User: The target is a transcriptional regulator from Corynebacterium: MKHADWFSELPSSPSIRAASKKTGIQVTTLARQLNRGTIPAENVIKLCQAYGKSPITGLIETGYISPQNFQKSDIIVYALQNATNQQIANEFTRRLGTD

The starting antibody Fv, numbered sequentially along each of its heavy (HC) and light (LC) chains, is: VH: QVQLVQSGAEVKKPGASVKVSCKASGYTDDLATVNWMRQAPGQGLEWMGWIYIKFSETTYADKFQGRVTFTLDTSISTAYMELSRLRSDDTAVYYCARFWEPSENQPPQNIWGQGTLVTVSS VL: DVVMTQSPLSLPVTLGQPASISCRSSQSLLDSDGDSQLHWYLQKPGQSPQLLIYEASNRYSGVPDRFSGSGSGTDFTLKISRVEAEDVGVYYCMQSNYAPLTFGQGTKLEIK

Modelled complex:
């Protein structure tokens, strides 16, 4: 999807000026990125967060993350690596309680 | 090759308005901006603002806010700049320019019109 | 507004000799993509400005390789390795990182 079309489909369909104000991205920078046809992933994330859209959905829609390369196992590994020992223990206990 | 052709020179009295046209010949992309600049005789360049074609969204330099209006007629590939309440210090050559990056791996395009002399005299 | 300061404002040069023009901005022109939004234009006598260098260092299509740009952030330089007669005119730096877009005062290059 062209990033300018993606931008126009953001919730509430903001103007470039309104989006600039809400994200802190300079109006000239945002206008130039739209003109170029490519919004950097960092700014896709900022726009999503500003307008209540999932950044992961936005990154997929703008082509930074391929749905085919997005694997559920990466999320699971990350969650396990960042969970506390108590969180892991609580989940293990929950599973055993269900038999 | 894209070319921008502007309307002809104009002589105006103080207090009048002027509307300068800027027509694109050749293929252009709606992702482009149309920028308006002016240059007083013997002076440097001054940016007046732009209009983003796809969104019809204008940005005006503060100095011109309230006196200038940019419009588009996409059916004839023409942009317009209208400046009201003219003063003698508005005497200048007015330029339109299209800036855009039409595709991946191509250099940006930066095309200027030939300029339109507007003379404001009493 | 971003103030663009060019030096020198008048540049007499002998044919075949190098020339160098400096441009300094009051704020960094580095955008979030890592590109410096600084562009160089030449206005030949009686003509519209024409783009020479975009984003500090990239030659625009059709510009001879004797023109080169360098710099990042706030300090930029345009160099002409060997000045030719057709290089006469006024050189402007312009920034597009902040609205309003702003130009330097111009550097008039003349053959002495």
């Amino acid at each position: 999807m062209k990033h300018a079309d993606w931008f126009s489909e953001l919730p509430s369909s903001p103007s470039i000026r309104a989006a600039s104000k809400k994200t802190g991205i300079q109006v000239t920078t945002l206008a130039r990125q739209l003109n170029r046809g490519t919004i950097p992933a960092e700014n896709v994330i900022k726009l999503c967060q500003a307008y209540g859209k999932s950044p992961i959905t936005g990154l997929i829609e703008t082509g930074y993350i391929s749905p085919q390369n997005f694997q559920k196992s990466d999320i699971i590994v990350y969650a396990l690596q960042n969970a506390t020992n108590q969180q892991i223990a609580n989940e293990f206990t929950r599973r055993l309680g269900t038999d | 090759q894209v070319q921008l052709v502007q309307s002809g020179a104009e002589v105006k009295k103080p207090g009048a308005s002027v509307k300068v046209s800027c027509k694109a010949s050749g293929y252009t992309d709606d992702l482009a901006t149309v920028n308006w600049m002016r240059q007083a005789p013997g002076q440097g360049l001054e940016w007046m603002g732009w209009i983003y074609i796809k969104f019809s969204e204008t940005t005006y330099a503060d100095k011109f806010q309230g006196r200038v209006t940019f419009t588009l007629d996409t059916s004839i590939s023409t942009a317009y700049m209208e400046l009201s309440r003219l003063r003698s210090d508005d005497t200048a050559v007015y330029y339109c320019a299209r800036f855009w990056e039409p595709s991946e791996n191509q250099p940006p395009q930066n095309i200027w019109g030939q300029g339109t002399l507007v003379t404001v005299s009493s | 507004d971003v103030v663009m300061t060019q030096s020198p404002l008048s540049l007499p040069v002998t044919l075949g000799q190098p020339a160098s023009i400096s441009c300094r901005s009051s704020q960094s022109l580095l955008d979030s993509d890592g590109d410096s939004q600084l562009h160089w234009y030449l206005q030949k006598p009686g003509q519209s400005p024409q783009l020479l260098i975009y984003e500090a260092s990239n030659r625009y299509s059709g510009v001879p390789d004797r023109f080169s740009g360098s710099g990042s952030g706030t300090d930029f330089t345009l160099k002409i390795s060997r000045v030719e007669a057709e290089d006469v005119g006024v050189y402007y730096c312009m920034q597009s990182n902040y609205a309003p877009l702003t130009f330097g005062q111009g550097t008039k290059l003349e053959i002495k």

Reply: All structures and binding changes here come from computational predictions, not measurements.

User: HC E57 lies against target S15 and I16, hydrogen-bonds to the backbone of I16 and R17, and forms a salt bridge with R17. What does E57F do?

Reply: Predicted binding is far weaker, and the mutant cannot be placed reliably on the target. Phenylalanine offers neither charge nor side-chain hydrogen bonds, so it probably removes a polar anchor.

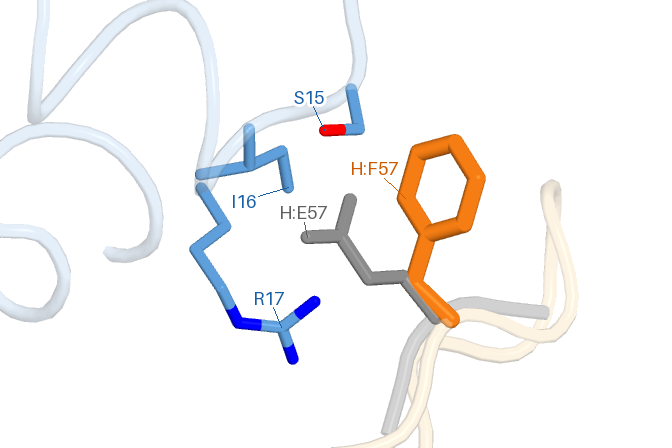
HC E57F is overlaid on the earlier pose, with the old side chain gray, the new one orange, and target S15, I16 and R17 blue. Each close-up shows one of several predicted models, with close polar atoms joined by dashes; the discussion ignores those that don't recur across predictions.

User: HC F55 touches target F7, S8 and I16. How about F55Y?

Reply: Predicted affinity is about the same. Tyrosine meets target F7, I16 and L34 and hydrogen-bonds to the A4 backbone, but HC E57 loses its salt bridge, perhaps cancelling any gain. F55 stays.

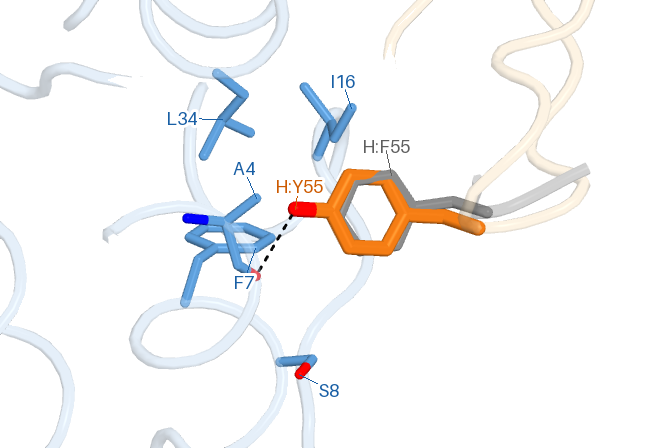
HC F55Y is shown with target A4, F7, S8, I16 and L34.

User: LC Q37 rests against target R32. What happens with Q37W?

Reply: This replacement is predicted to weaken binding sharply. No dependable complex emerges, possibly because tryptophan is too bulky to fit beside the arginine.

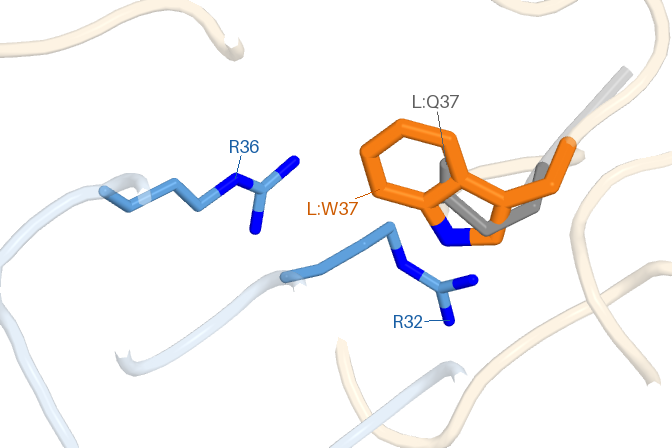
LC Q37W appears with target R32 and R36.

User: LC D31 forms a salt bridge with that same arginine. And D31K?

Reply: Predicted affinity decreases greatly, leaving the binding geometry uncertain. Reversing the charge likely turns attraction to target R32 into repulsion.

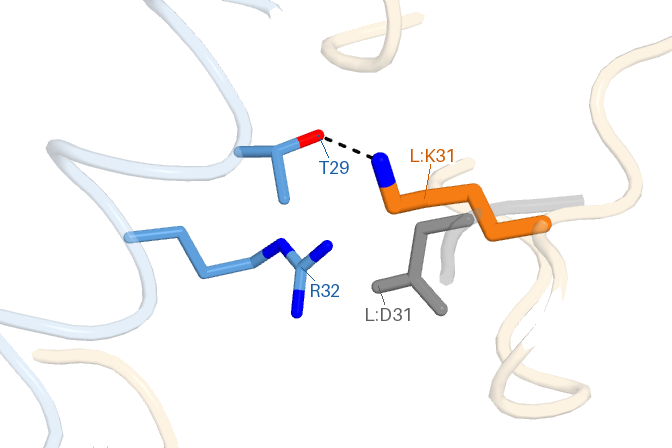
LC D31K is shown with target T29 and R32.

User: LC S32 only grazes target T29, Q33 and N43. What does S32D do?

Reply: Predicted binding hardly changes. Aspartate settles against target T29 but gains no salt bridge, which may explain the lack of effect. Serine is retained.

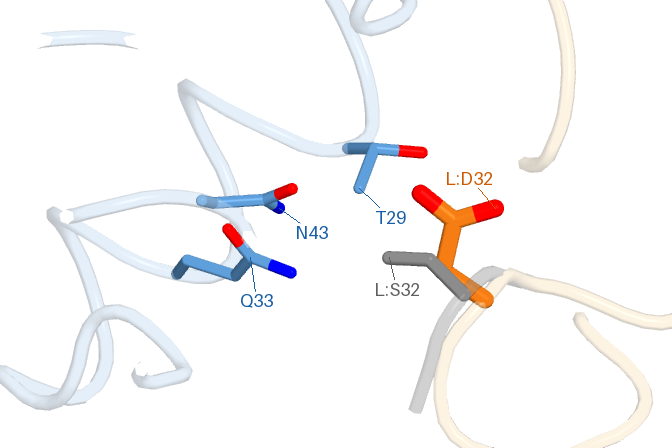
LC S32D is drawn with target T29, Q33 and N43.

User: LC N97 hydrogen-bonds to target T28 through its own backbone. What about N97T?

Reply: Predicted affinity holds steady. The bond persists, presumably because it needs no particular side chain, and the HC A32 backbone gains a bond to target N35. The replacement is not kept.

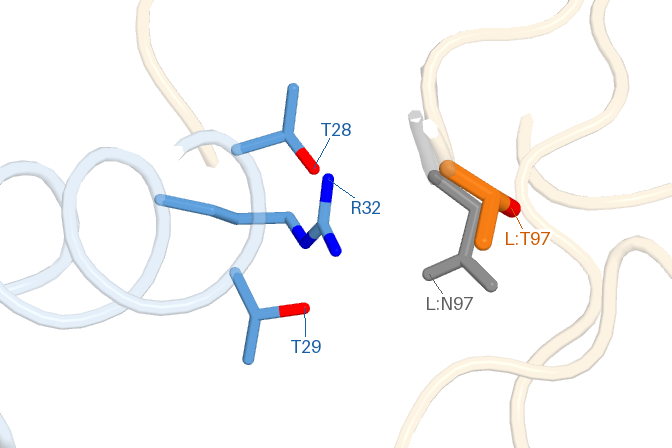
LC N97T appears with target T28, T29 and R32.

User: Back at LC S32, on the fringe of target T29, Q33 and N43, how does S32G fare?

Reply: It is predicted to diminish binding, and the mutant's placement is unreliable. Serine's faint contacts do not explain this. Since aspartate is tolerated, glycine may loosen the loop carrying LC D31 and D33.

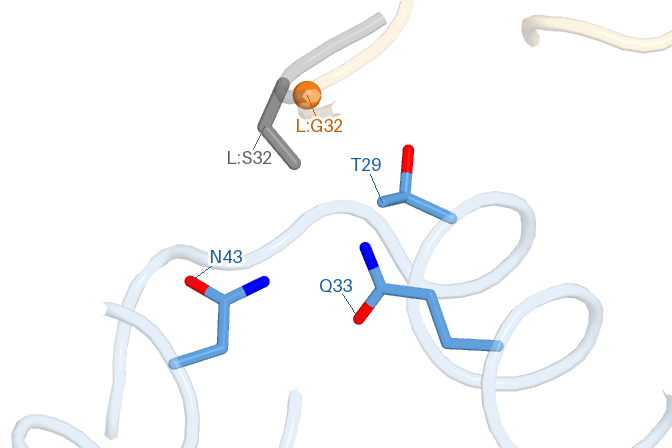
LC S32G is shown with target T29, Q33 and N43.

User: HC E101 just brushes target N35 and R36. What follows from E101W?

Reply: Predicted binding is essentially unchanged. Tryptophan lies against target R32 and N35, and both its backbone and that of HC L31 bond to N35, without evident benefit. The starting Fv remains the best design so far.

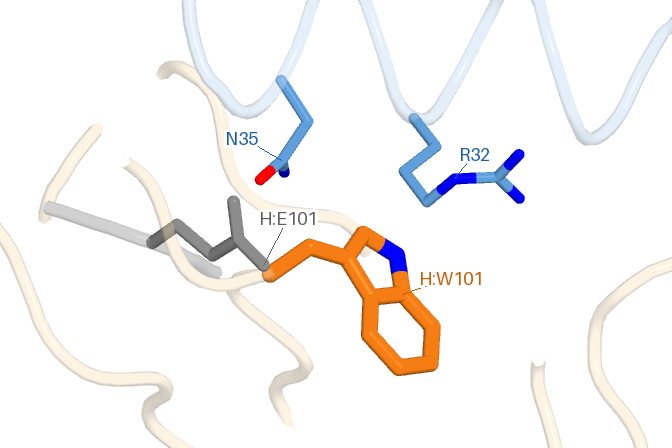
HC E101W is shown with target R32 and N35, with the old binder overlaid on the new pose.

User: LC A99 scarcely reaches target V27 and T28. What about A99L?

Reply: Predicted binding is much stronger, making this mutant the best design so far. Leucine nestles against V27 and T28, and the LC N97 backbone gains a bond to target Q26, while HC W50 loses contact with T28. The larger nonpolar side chain probably fills space that alanine leaves empty.

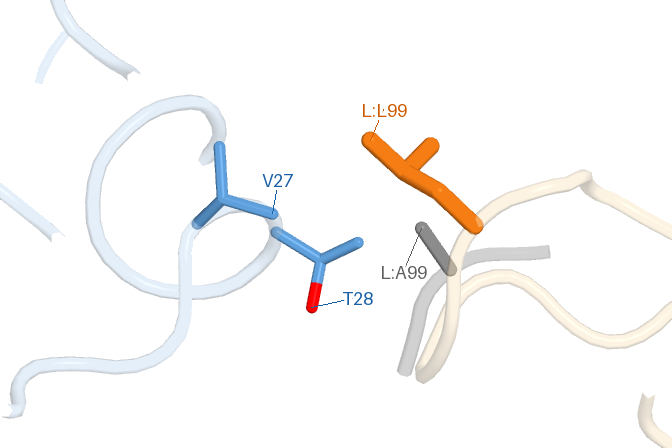
LC A99L appears with target V27 and T28.

User: HC Y52 sits among target I16, A31, L34 and N35, hydrogen-bonding to the backbone of the latter two. With LC L99 in place, what does Y52F do?

Reply: Predicted affinity increases, and the replacement is carried forward. Phenylalanine touches the same residues without those hydrogen bonds. The ring seems to be what matters, and burying a hydroxyl in this largely nonpolar patch may cost more than its bonds repay.

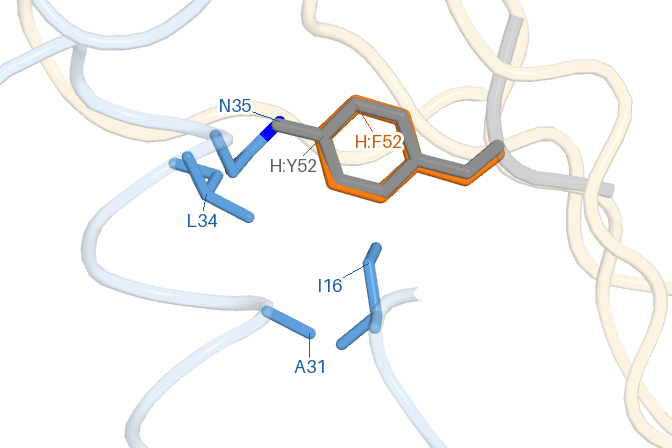
HC Y52F is drawn with target I16, A31, L34 and N35.

User: The backbone of HC F99 now hydrogen-bonds to target N35. How does F99M compare?

Reply: Predicted binding is comparable, so F99 stays. Methionine preserves the bond, and HC F55 picks up contact with target S8. This position likely contributes mainly through its backbone.

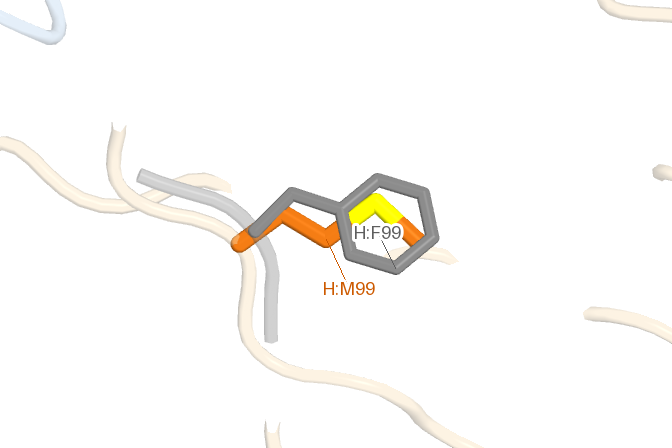
HC F99M is shown with no target residue near enough to draw.

User: In the best design so far, HC E101 contacts target R32, N35 and R36, and its backbone bonds to N35. What about E101T?

Reply: There is little change in predicted affinity, and E101 is retained. Threonine keeps the backbone bond and the R36 contact. Together with the earlier tryptophan mutant, this suggests that neither size nor negative charge is critical here.

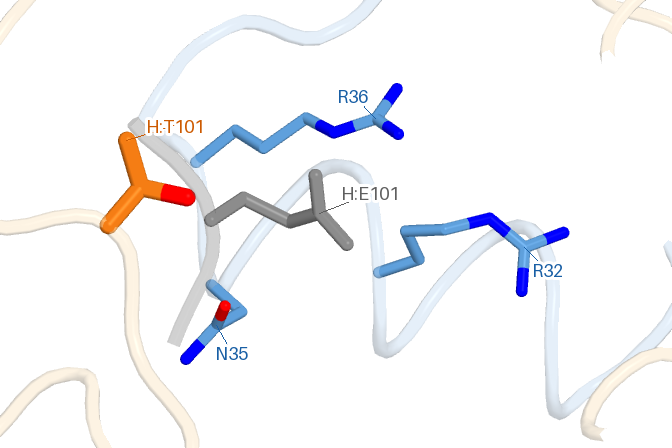
HC E101T appears with target R32, N35 and R36.

User: HC W100 makes only glancing contact with target N35. What happens with W100K?

Reply: It is predicted to strengthen binding and joins the best design so far. Lysine hydrogen-bonds to the N35 backbone. Elsewhere, LC Y98 gains contact with target Q26, and HC L31 meets target A4 but loses its backbone bond to N35. A flexible, amine-tipped side chain can plausibly reach a carbonyl that the rigid indole cannot.

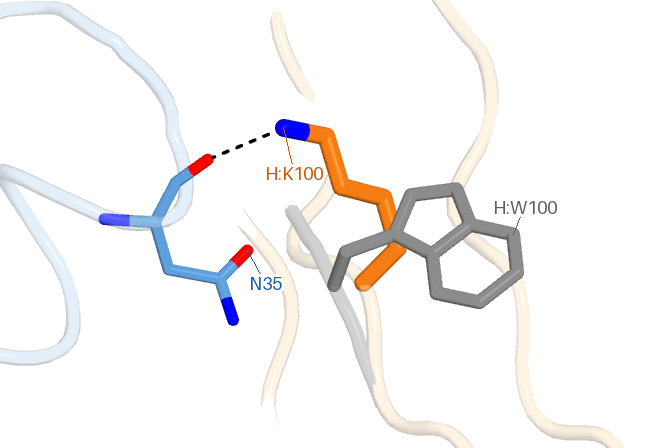
HC W100K is shown with target N35.

User: HC F52 lies against target I16, A31, L34 and N35. What does F52R do?

Reply: Predicted affinity decreases steeply, so F52 stays. Arginine holds on to I16 alone. HC L31, K54 and F55 also lose close packing with target A4, D5 and F7, respectively, although F55 gains S8. A charged group probably suits this patch far less than either aromatic ring.

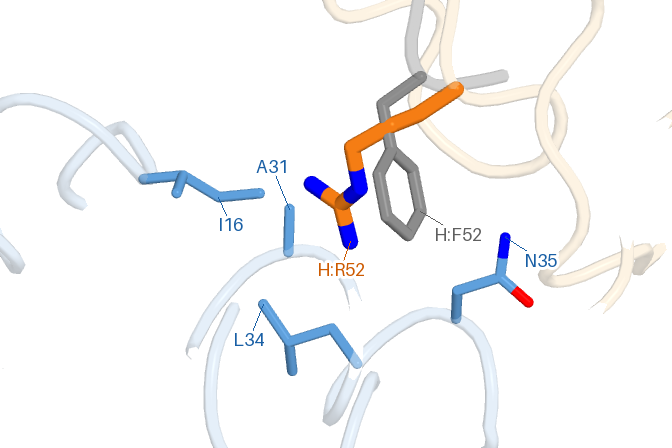
HC F52R is drawn with target I16, A31, L34 and N35.

User: LC D33 hydrogen-bonds to target Q33 and forms a salt bridge with R36. And D33E?

Reply: Predicted binding stays level, and D33 is retained. Glutamate makes both interactions, suggesting that the site accommodates an acid of either length.

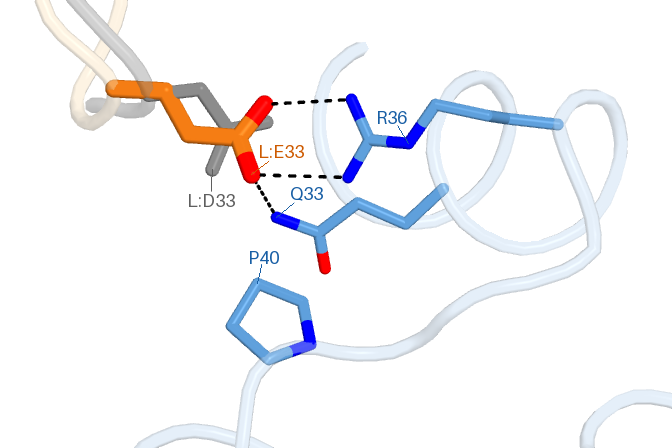
LC D33E appears with target Q33, R36 and P40.

User: Which design comes out best overall?

Reply: The one combining LC A99L, HC Y52F and HC W100K, whose predicted binding is far stronger than the starting Fv's. Its sequence is: VH: QVQLVQSGAEVKKPGASVKVSCKASGYTDDLATVNWMRQAPGQGLEWMGWIFIKFSETTYADKFQGRVTFTLDTSISTAYMELSRLRSDDTAVYYCARFKEPSENQPPQNIWGQGTLVTVSS VL: DVVMTQSPLSLPVTLGQPASISCRSSQSLLDSDGDSQLHWYLQKPGQSPQLLIYEASNRYSGVPDRFSGSGSGTDFTLKISRVEAEDVGVYYCMQSNYLPLTFGQGTKLEIK

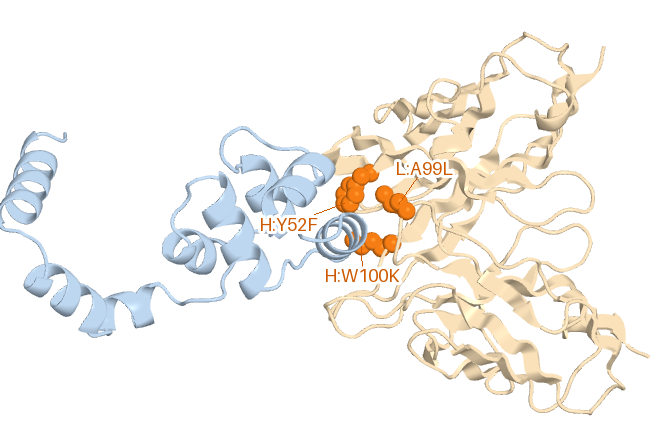
The whole final complex shows the target in pale blue and the binder in pale orange, with the replaced side chains as orange spheres.

User: What does this target want from a binder?

Reply: The predictions favor nonpolar packing in two places: leucine over alanine at LC 99, against target V27 and T28, and an aromatic ring at HC 52, preferably phenylalanine, against target I16, A31 and L34. Nearby, HC 55 accepts phenylalanine or tyrosine.

They also favor acids facing the target's arginines: HC E57 with R17, LC D31 with R32, and aspartate or glutamate at LC 33 with R36. At HC 100, they prefer lysine, which donates a hydrogen bond to the target's N35 backbone. HC 99, HC 101 and LC 97 bond through their own backbones and tolerate the replacements tried.

To preserve predicted affinity, avoid trading the HC 57 acid for a nonpolar ring, placing positive charge at LC 31 or HC 52, adding tryptophan's bulk at LC 37, or putting glycine at LC 32.